# Reshaping a nanobody against a HicB antitoxin

The surface this nanobody covers is a helix lying beside a short strand and its flanking loops, with acidic side chains next to greasy patches of methionine, alanine, isoleucine and tryptophan. It belongs to a type II toxin-antitoxin system HicB family antitoxin from the Terrabacteria group.

Target: MKTKTREAKTLKDYLKFQYPITLYPEIEGGYTVEIKELPGCITQGETLEEALEMIEDAKTAWITVNLELGNPIPLPSTERKYSGRFVVRLPSTLHQQLAEEAERNGVSLNQMVSTLLAERHGKNSRL

Starting nanobody: QVQLVESGGGLVRTGGSLRLSCAASGSTSSILAMKWYRQAPGLQREWIATIRRSGSVNYASSVEGRFTGSRENEETVYLYLNNLEPEDTAVYYCEVDLFGTLESYWGQGTQVTVSS

Modelled complex:
Amino acid sequence: MKTKTREAKTLKDYLKFQYPITLYPEIEGGYTVEIKELPGCITQGETLEEALEMIEDAKTAWITVNLELGNPIPLPSTERKYSGRFVVRLPSTLHQQLAEEAERNGVSLNQMVSTLLAERHGKNSRL
Amino acid sequence: QVQLVESGGGLVRTGGSLRLSCAASGSTSSILAMKWYRQAPGLQREWIATIRRSGSVNYASSVEGRFTGSRENEETVYLYLNNLEPEDTAVYYCEVDLFGTLESYWGQGTQVTVSS
Repeated sequence: MKTKTREAKTLKDYLKFQYPITLYPEIEGGYTVEIKELPGCITQGETLEEALEMIEDAKTAWITVNLELGNPIPLPSTERKYSGRFVVRLPSTLHQQLAEEAERNGVSLNQMVSTLLAERHGKNSRL
Repeated sequence: QVQLVESGGGLVRTGGSLRLSCAASGSTSSILAMKWYRQAPGLQREWIATIRRSGSVNYASSVEGRFTGSRENEETVYLYLNNLEPEDTAVYYCEVDLFGTLESYWGQGTQVTVSS
């Protein structure tokens, strides 16, 4: 009974991905540990070494259960790829204003828009 | 819901050996690890070993080299206690960690007494 295609990922495929883990040292000793990108993938260990091994076991169990249930499994953030290209639809008046401003400043429309997005994003970004 | 039964405790002389067993029953498919703890009179409970679903074992430094954990199947683990000393006298408990929760289940314990 094999219905998977070359496009379907298996448990072995998912286990190759490196999901970020988060460790919480506990005041009384030991660690709580989770994979935030896999909701509910949480466990604990008495030592750092045990906690790191336990979260790998929990990851395996989490992925196994979700594959059996047919639930989508998130890819880790490190596996997402962005080309840097996308389509934006603008009001024609704004498009004209940006094009005229780019011409006045001696840059391409693409360069003007990229700069404006970077500036606005920089102002809103926080550490 | 998981129930745990420890067995194999007893009285033994210094230098002796024992095998403890822990058997789980109930909803055991979610067991992630089965662990051993001990508690001597007047002391805090001490972690001894974690036997993971894979069969791999983590040990506390106080017992590494003398105690050996093993897994028979998904519901049964052993703890082999070797070269026992009077300081190993304690009630030994089995505990399980379940997948998807931080809740844990404990057995009632088995007494190990090491005489000089």

Structures and outcomes alike come from computer prediction, with nothing measured in a lab. Numbering runs sequentially along each chain, not by an antibody scheme. Every change is made to the nanobody and judged against the baseline, the best design so far.

## Leu32→Arg + Arg52→Lys + Arg53→Ala

What does this trio do to affinity?

Prediction: Lowers it.

In the baseline, CDR1's Leu32 rests on target Met54, Asp57 and Ala58. CDR2's Arg52 forms a salt bridge with target Asp57, which Arg53 only grazes. The variant cannot be placed reliably, leaving the cause open.

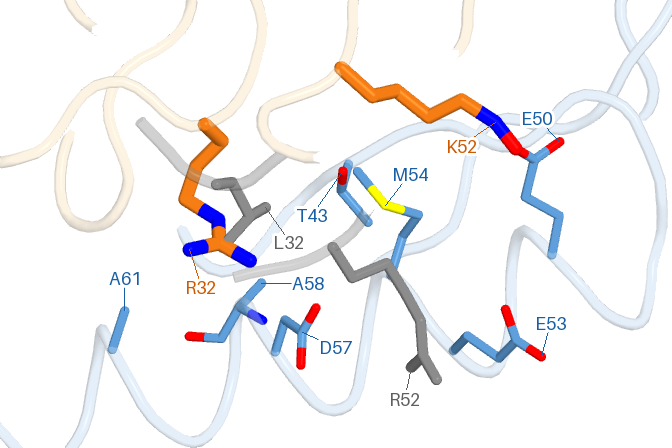
Leu32→Arg and Arg52→Lys, old side chains gray and new ones orange, with target residues including Met54 and Asp57 in blue. Throughout, dashed lines are the polar contacts of just the one model drawn; the text counts only contacts that most of the models share.

## Thr50→His + Arg52→Lys

Does binding go up, go down or stay flat?

Prediction: Down.

CDR2's small Thr50 hydrogen-bonds to target Glu50. Histidine may fit poorly there, but Arg52 changes too, and no dependable pose emerges.

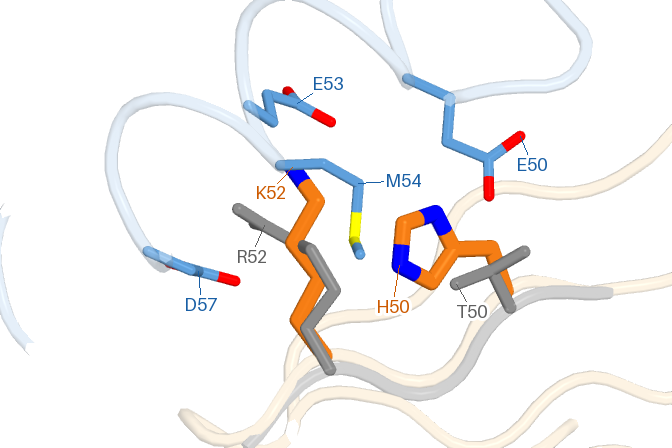
Thr50→His and Arg52→Lys, overlaid on the baseline pose near target Glu50, Glu53 and Asp57.

## Leu32→Phe + Phe99→Ile + Leu102→Ile

Which binds more tightly, this design or the baseline?

Prediction: The baseline.

In CDR3, Phe99 covers target Ala61 and Trp62, while Leu102 lies along the target strand. All three replacements remain hydrophobic, yet the pose becomes uncertain, suggesting that shape matters.

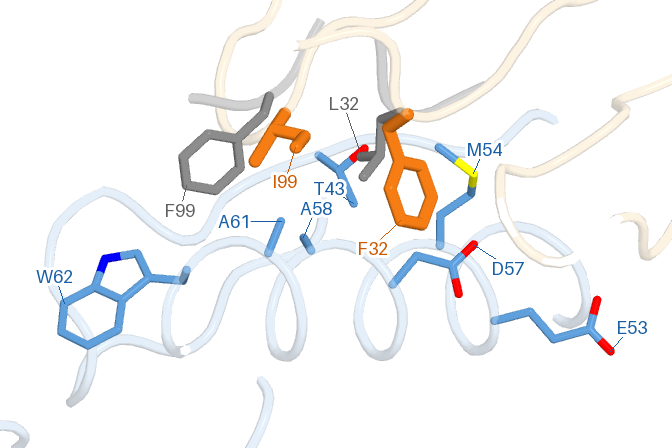
Leu32→Phe and Phe99→Ile, overlaid on the baseline pose near target Met54, Ala61 and Trp62.

## Ser56→Asn + Gly100→Phe

Does this pair raise, lower or preserve binding?

Prediction: Raises it.

CDR3's Gly100 only brushes target Gly40. Phenylalanine reaches target Ala61 and Trp62, taking over the tryptophan contact from Phe99. Position 56 in CDR2 makes no lasting contact either way, so the ring is the likelier contributor, though it is not tested alone. Both changes enter the baseline.

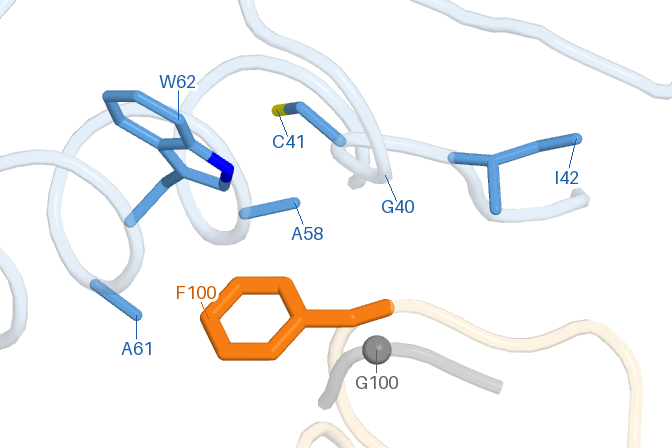
Gly100→Phe near target Gly40, Ala61 and Trp62.

## Arg52→Ile + Phe100→Met

Is this an upgrade for binding?

Prediction: No, a downgrade.

Arg52, now paired with target Glu53, gives up its charge, and the nanobody docks differently. Ile52 meets target Thr32, Ile42 and Thr43, while Met100 merely skims target Asp57.

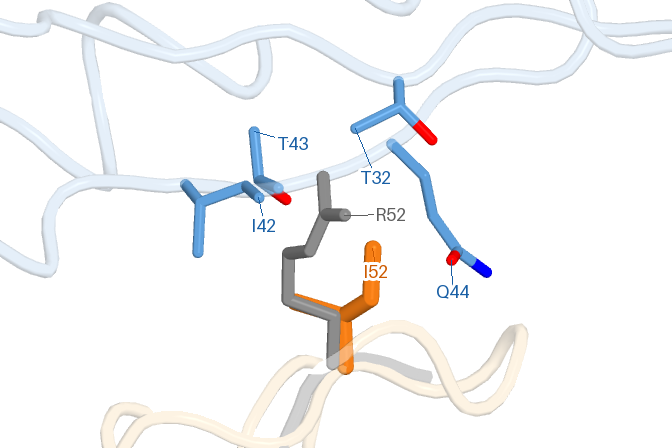
Arg52→Ile near target Thr32, Ile42 and Thr43, with the baseline overlaid on the new pose.

## Arg52→Tyr

What does tyrosine here do to affinity?

Prediction: Lowers it sharply.

Arg52 both leans on target Met54 and forms a salt bridge with target Glu53. Tyrosine yields no convincing pose, plausibly because a rigid, neutral ring cannot do both jobs.

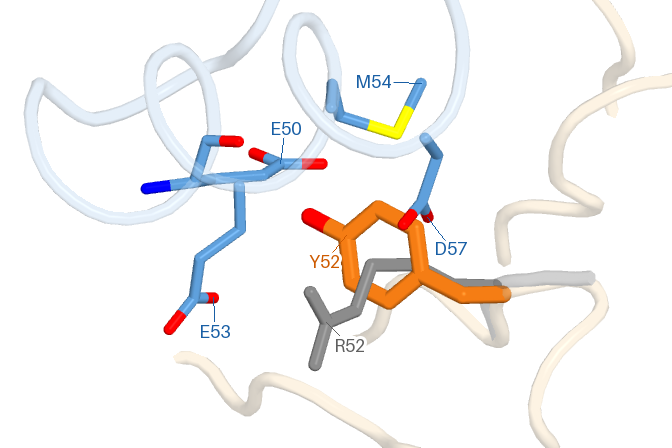
Arg52→Tyr, overlaid on the baseline pose near target Glu53, Met54 and Asp57.

## Phe100→Leu

Up, down or flat for binding?

Prediction: Down.

Leucine still touches target Trp62 but loses Ala61, and framework Tyr37 stops packing against target Glu46. New contacts from Arg52 to target Asp57 and Phe99 to target Val65 do not compensate. The broader ring seems to cover this patch better.

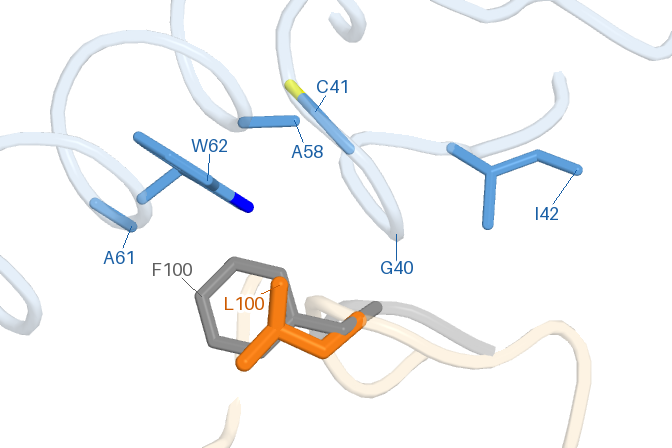
Phe100→Leu beside target Ala61 and Trp62.

## Ala33→Pro + Asp97→Arg

Does the variant or the baseline bind more tightly?

Prediction: The baseline, by far.

CDR1's Ala33 sits against target Met54, and CDR3's Asp97 hydrogen-bonds to target Gln44. The variant has no trustworthy pose. Proline's backbone restriction or the bulky charge reversal could be responsible.

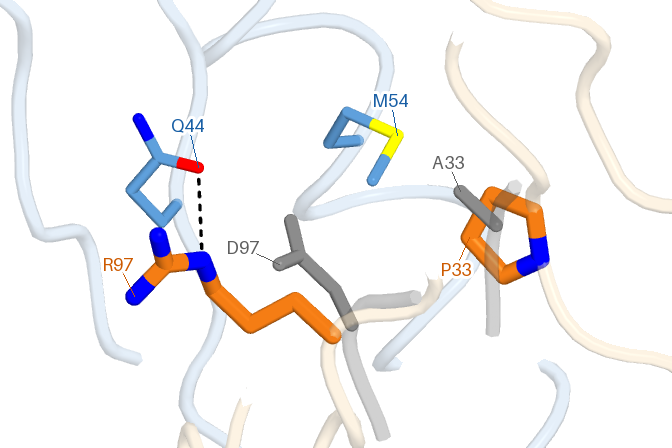
Ala33→Pro and Asp97→Arg with target Gln44 and Met54.

## Leu32→Pro

Does proline raise, lower or preserve binding?

Prediction: Lowers it greatly.

Leu32 lies against the target helix, whereas the proline variant finds no clear placement. Proline has less reach and no backbone NH, so it may both sacrifice packing and distort CDR1.

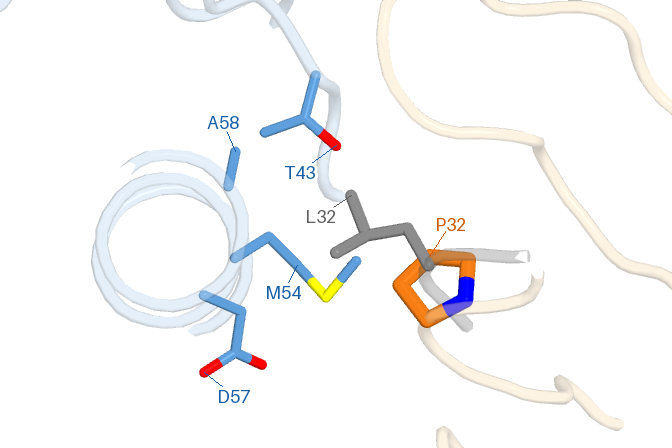
Leu32→Pro near target Met54, Asp57 and Ala58.

## Lys35→Arg + Arg52→Ile

Does this pair improve on the baseline's binding?

Prediction: No, it is a large downgrade.

Two salt bridges are at stake: CDR1's Lys35 to target Glu50, and Arg52 to target Glu53. Arginine keeps the first charge in a different shape, and isoleucine removes the second. The resulting pose is too uncertain to interpret.

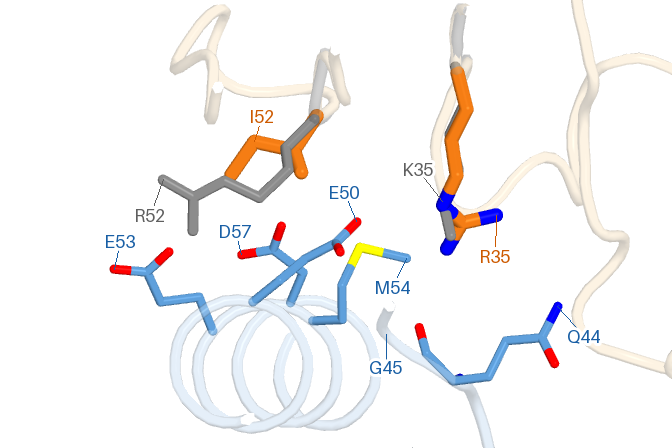
Lys35→Arg and Arg52→Ile, overlaid on the baseline pose near target Glu50 and Glu53.

## Leu32→Trp + Asn58→Lys

What happens to affinity?

Prediction: It falls steeply.

Tryptophan may crowd Leu32's spot on the target helix, while lysine may disrupt the hydrogen bond from CDR2's Asn58 to target Glu53. Without a reliable pose, both remain guesses.

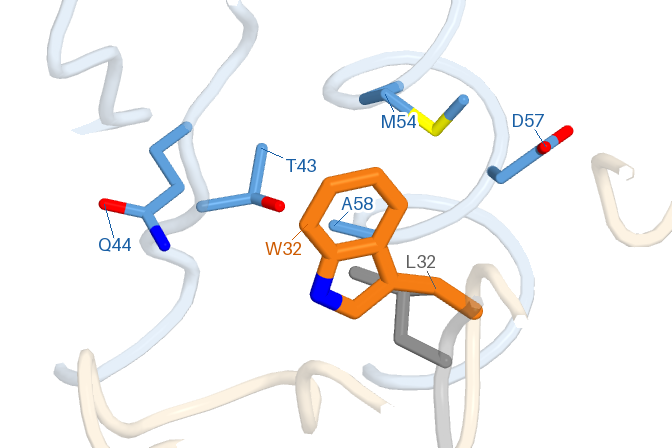
Leu32→Trp near target Thr43, Met54 and Asp57.

## Glu95→Ser + Asp97→Glu + Phe99→Tyr

Is binding up, down or flat with these CDR3 changes?

Prediction: Up.

Where Asp97 hydrogen-bonds to target Gln44, the longer Glu97 bonds to target Thr43 and the Gln44 backbone. Tyr99 stays on target Ala61, and position 95 loses only a marginal contact. Arg52 regains target Asp57, while Tyr37 loses packing against target Glu46. Glutamate's reach may help, but the credit cannot be divided. All three changes carry forward.

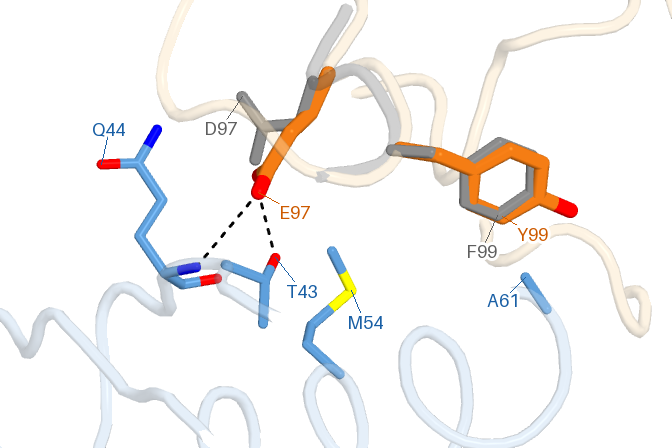
Asp97→Glu and Phe99→Tyr with target Thr43, Gln44 and Ala61.

## Ala33→Leu + Tyr99→Gln + Leu102→Ile

Which holds the target more tightly, variant or baseline?

Prediction: The baseline, by a wide margin.

The changes add bulk beside target Met54, remove a ring from target Ala61 and alter branching against the target strand. No settled pose shows which matters most.

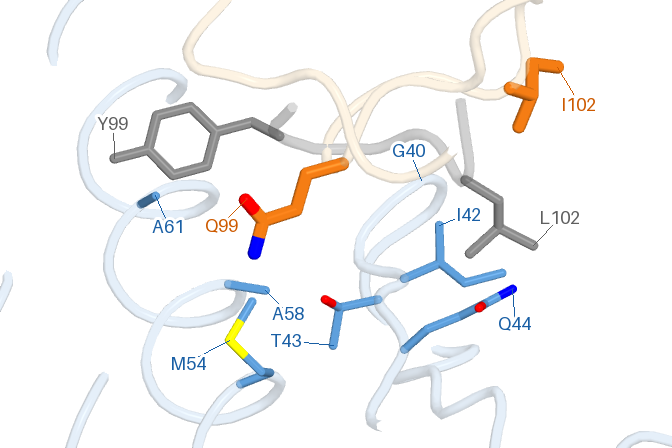
Tyr99→Gln and Leu102→Ile near target Ile42, Gln44 and Ala61.

## Leu32→Gln

Does glutamine raise, lower or preserve binding?

Prediction: Raises it.

Glutamine keeps leucine's contact with target Met54 and adds hydrogen bonds to target Thr43, Asp57 and the Met54 backbone. Tyr99 picks up target Ala58. These gains apparently outweigh the contacts lost between Trp47 and target Glu50, Arg52 and target Asp57, and Phe100 and target Val65. A flexible amide near leucine's size seems to suit this partly polar site, and it joins the baseline.

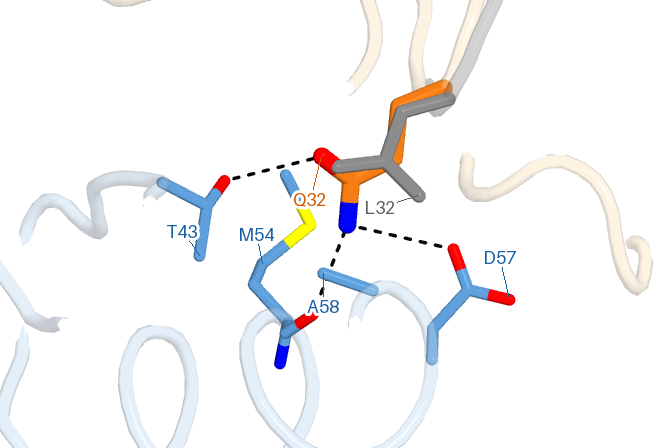
Leu32→Gln among target Thr43, Met54, Asp57 and Ala58.

## Tyr99→Phe + Thr101→Phe + Leu102→Val

Is this design a binding upgrade?

Prediction: No, a major downgrade.

Phe99 lacks the hydroxyl with which Tyr99 now bonds to target Asp57. The shorter Val102 lets go of target Thr32 and Thr43, though it gains a backbone hydrogen bond to target Gln44. Position 101 hardly reaches target Ile42 either way. The losses at 99 and 102 may both count, even with Arg52 bridging to target Asp57 again.

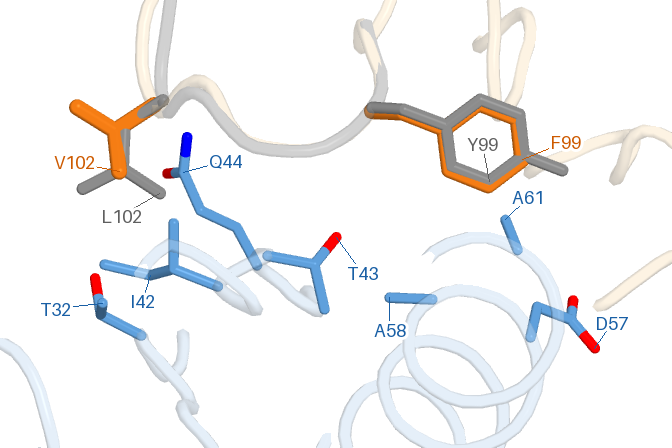
Tyr99→Phe and Leu102→Val with target Thr32, Thr43, Gln44 and Asp57.

## Arg52→Lys + Leu102→Phe

What do these changes do to affinity?

Prediction: Lower it.

Lys52 retains the salt bridge to target Glu53, but Phe102 loses target Thr43 and Gln44. Meanwhile, Lys35 switches from target Glu50 to Glu46, and Phe100 gains target Ala58. A poorer fit along the strand is one plausible cause.

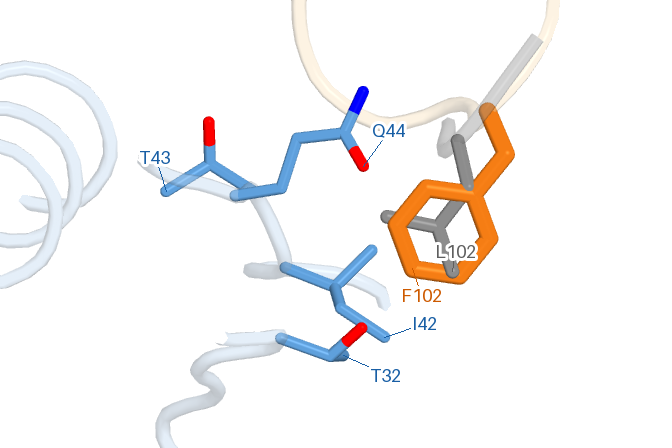
Leu102→Phe beside target Thr32, Ile42, Thr43 and Gln44.

## Lys35→Thr

Does binding move up, move down or stay flat?

Prediction: Far down.

Short, neutral threonine makes no sustained contact, so the salt bridge to target Glu50 disappears. The nanobody shifts and Asn58 loses its hydrogen bond to target Glu53, suggesting that Lys35 anchors the pose.

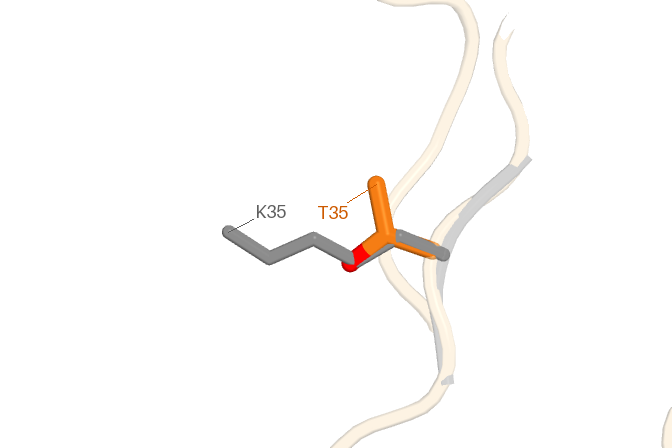
Lys35→Thr, with the baseline overlaid on the new pose.

## What this target wants

The best design combines Leu32→Gln + Ser56→Asn + Glu95→Ser + Asp97→Glu + Phe99→Tyr + Gly100→Phe. It is predicted to bind far better than the start, with a confidently modelled interface.

Final nanobody: QVQLVESGGGLVRTGGSLRLSCAASGSTSSIQAMKWYRQAPGLQREWIATIRRSGNVNYASSVEGRFTGSRENEETVYLYLNNLEPEDTAVYYCSVELYFTLESYWGQGTQVTVSS

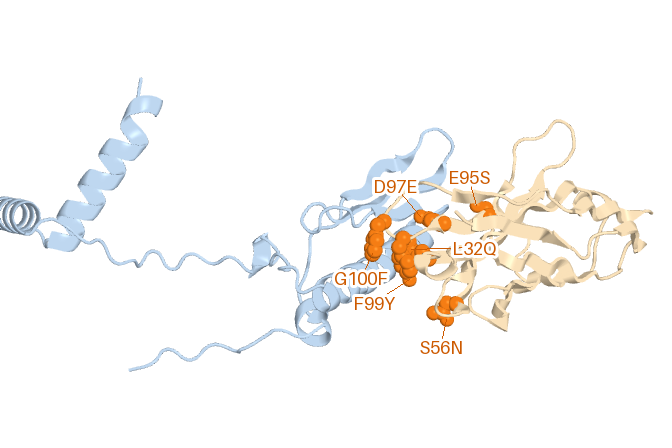
The final complex, target pale blue and nanobody pale orange, with side chains that differ from the start as orange spheres.

The predictions favor long, positive side chains facing the acidic helix: Lys35 for target Glu50 and Arg52 for target Glu53, supported by hydrogen bonds from Thr50 and Asn58. Framework Tyr37 and Trp47 cover the target loop around Glu46.

Between helix and strand, they favor hydrogen-bonding side chains: Gln32, Glu97 and Tyr99 engage target Thr43, Gln44 and Asp57, although only Gln32 is tested alone. Hydrophobic packing comes from Ala33 on target Met54, aromatic Phe100 on target Ala61 and Trp62, and Leu102 along the strand.

They argue against removing the charge at nanobody positions 35 or 52, placing proline at 32, or trading the ring at 100 for leucine. Bulky residues at 32 and replacements for Leu102 also fare poorly, though always alongside other changes.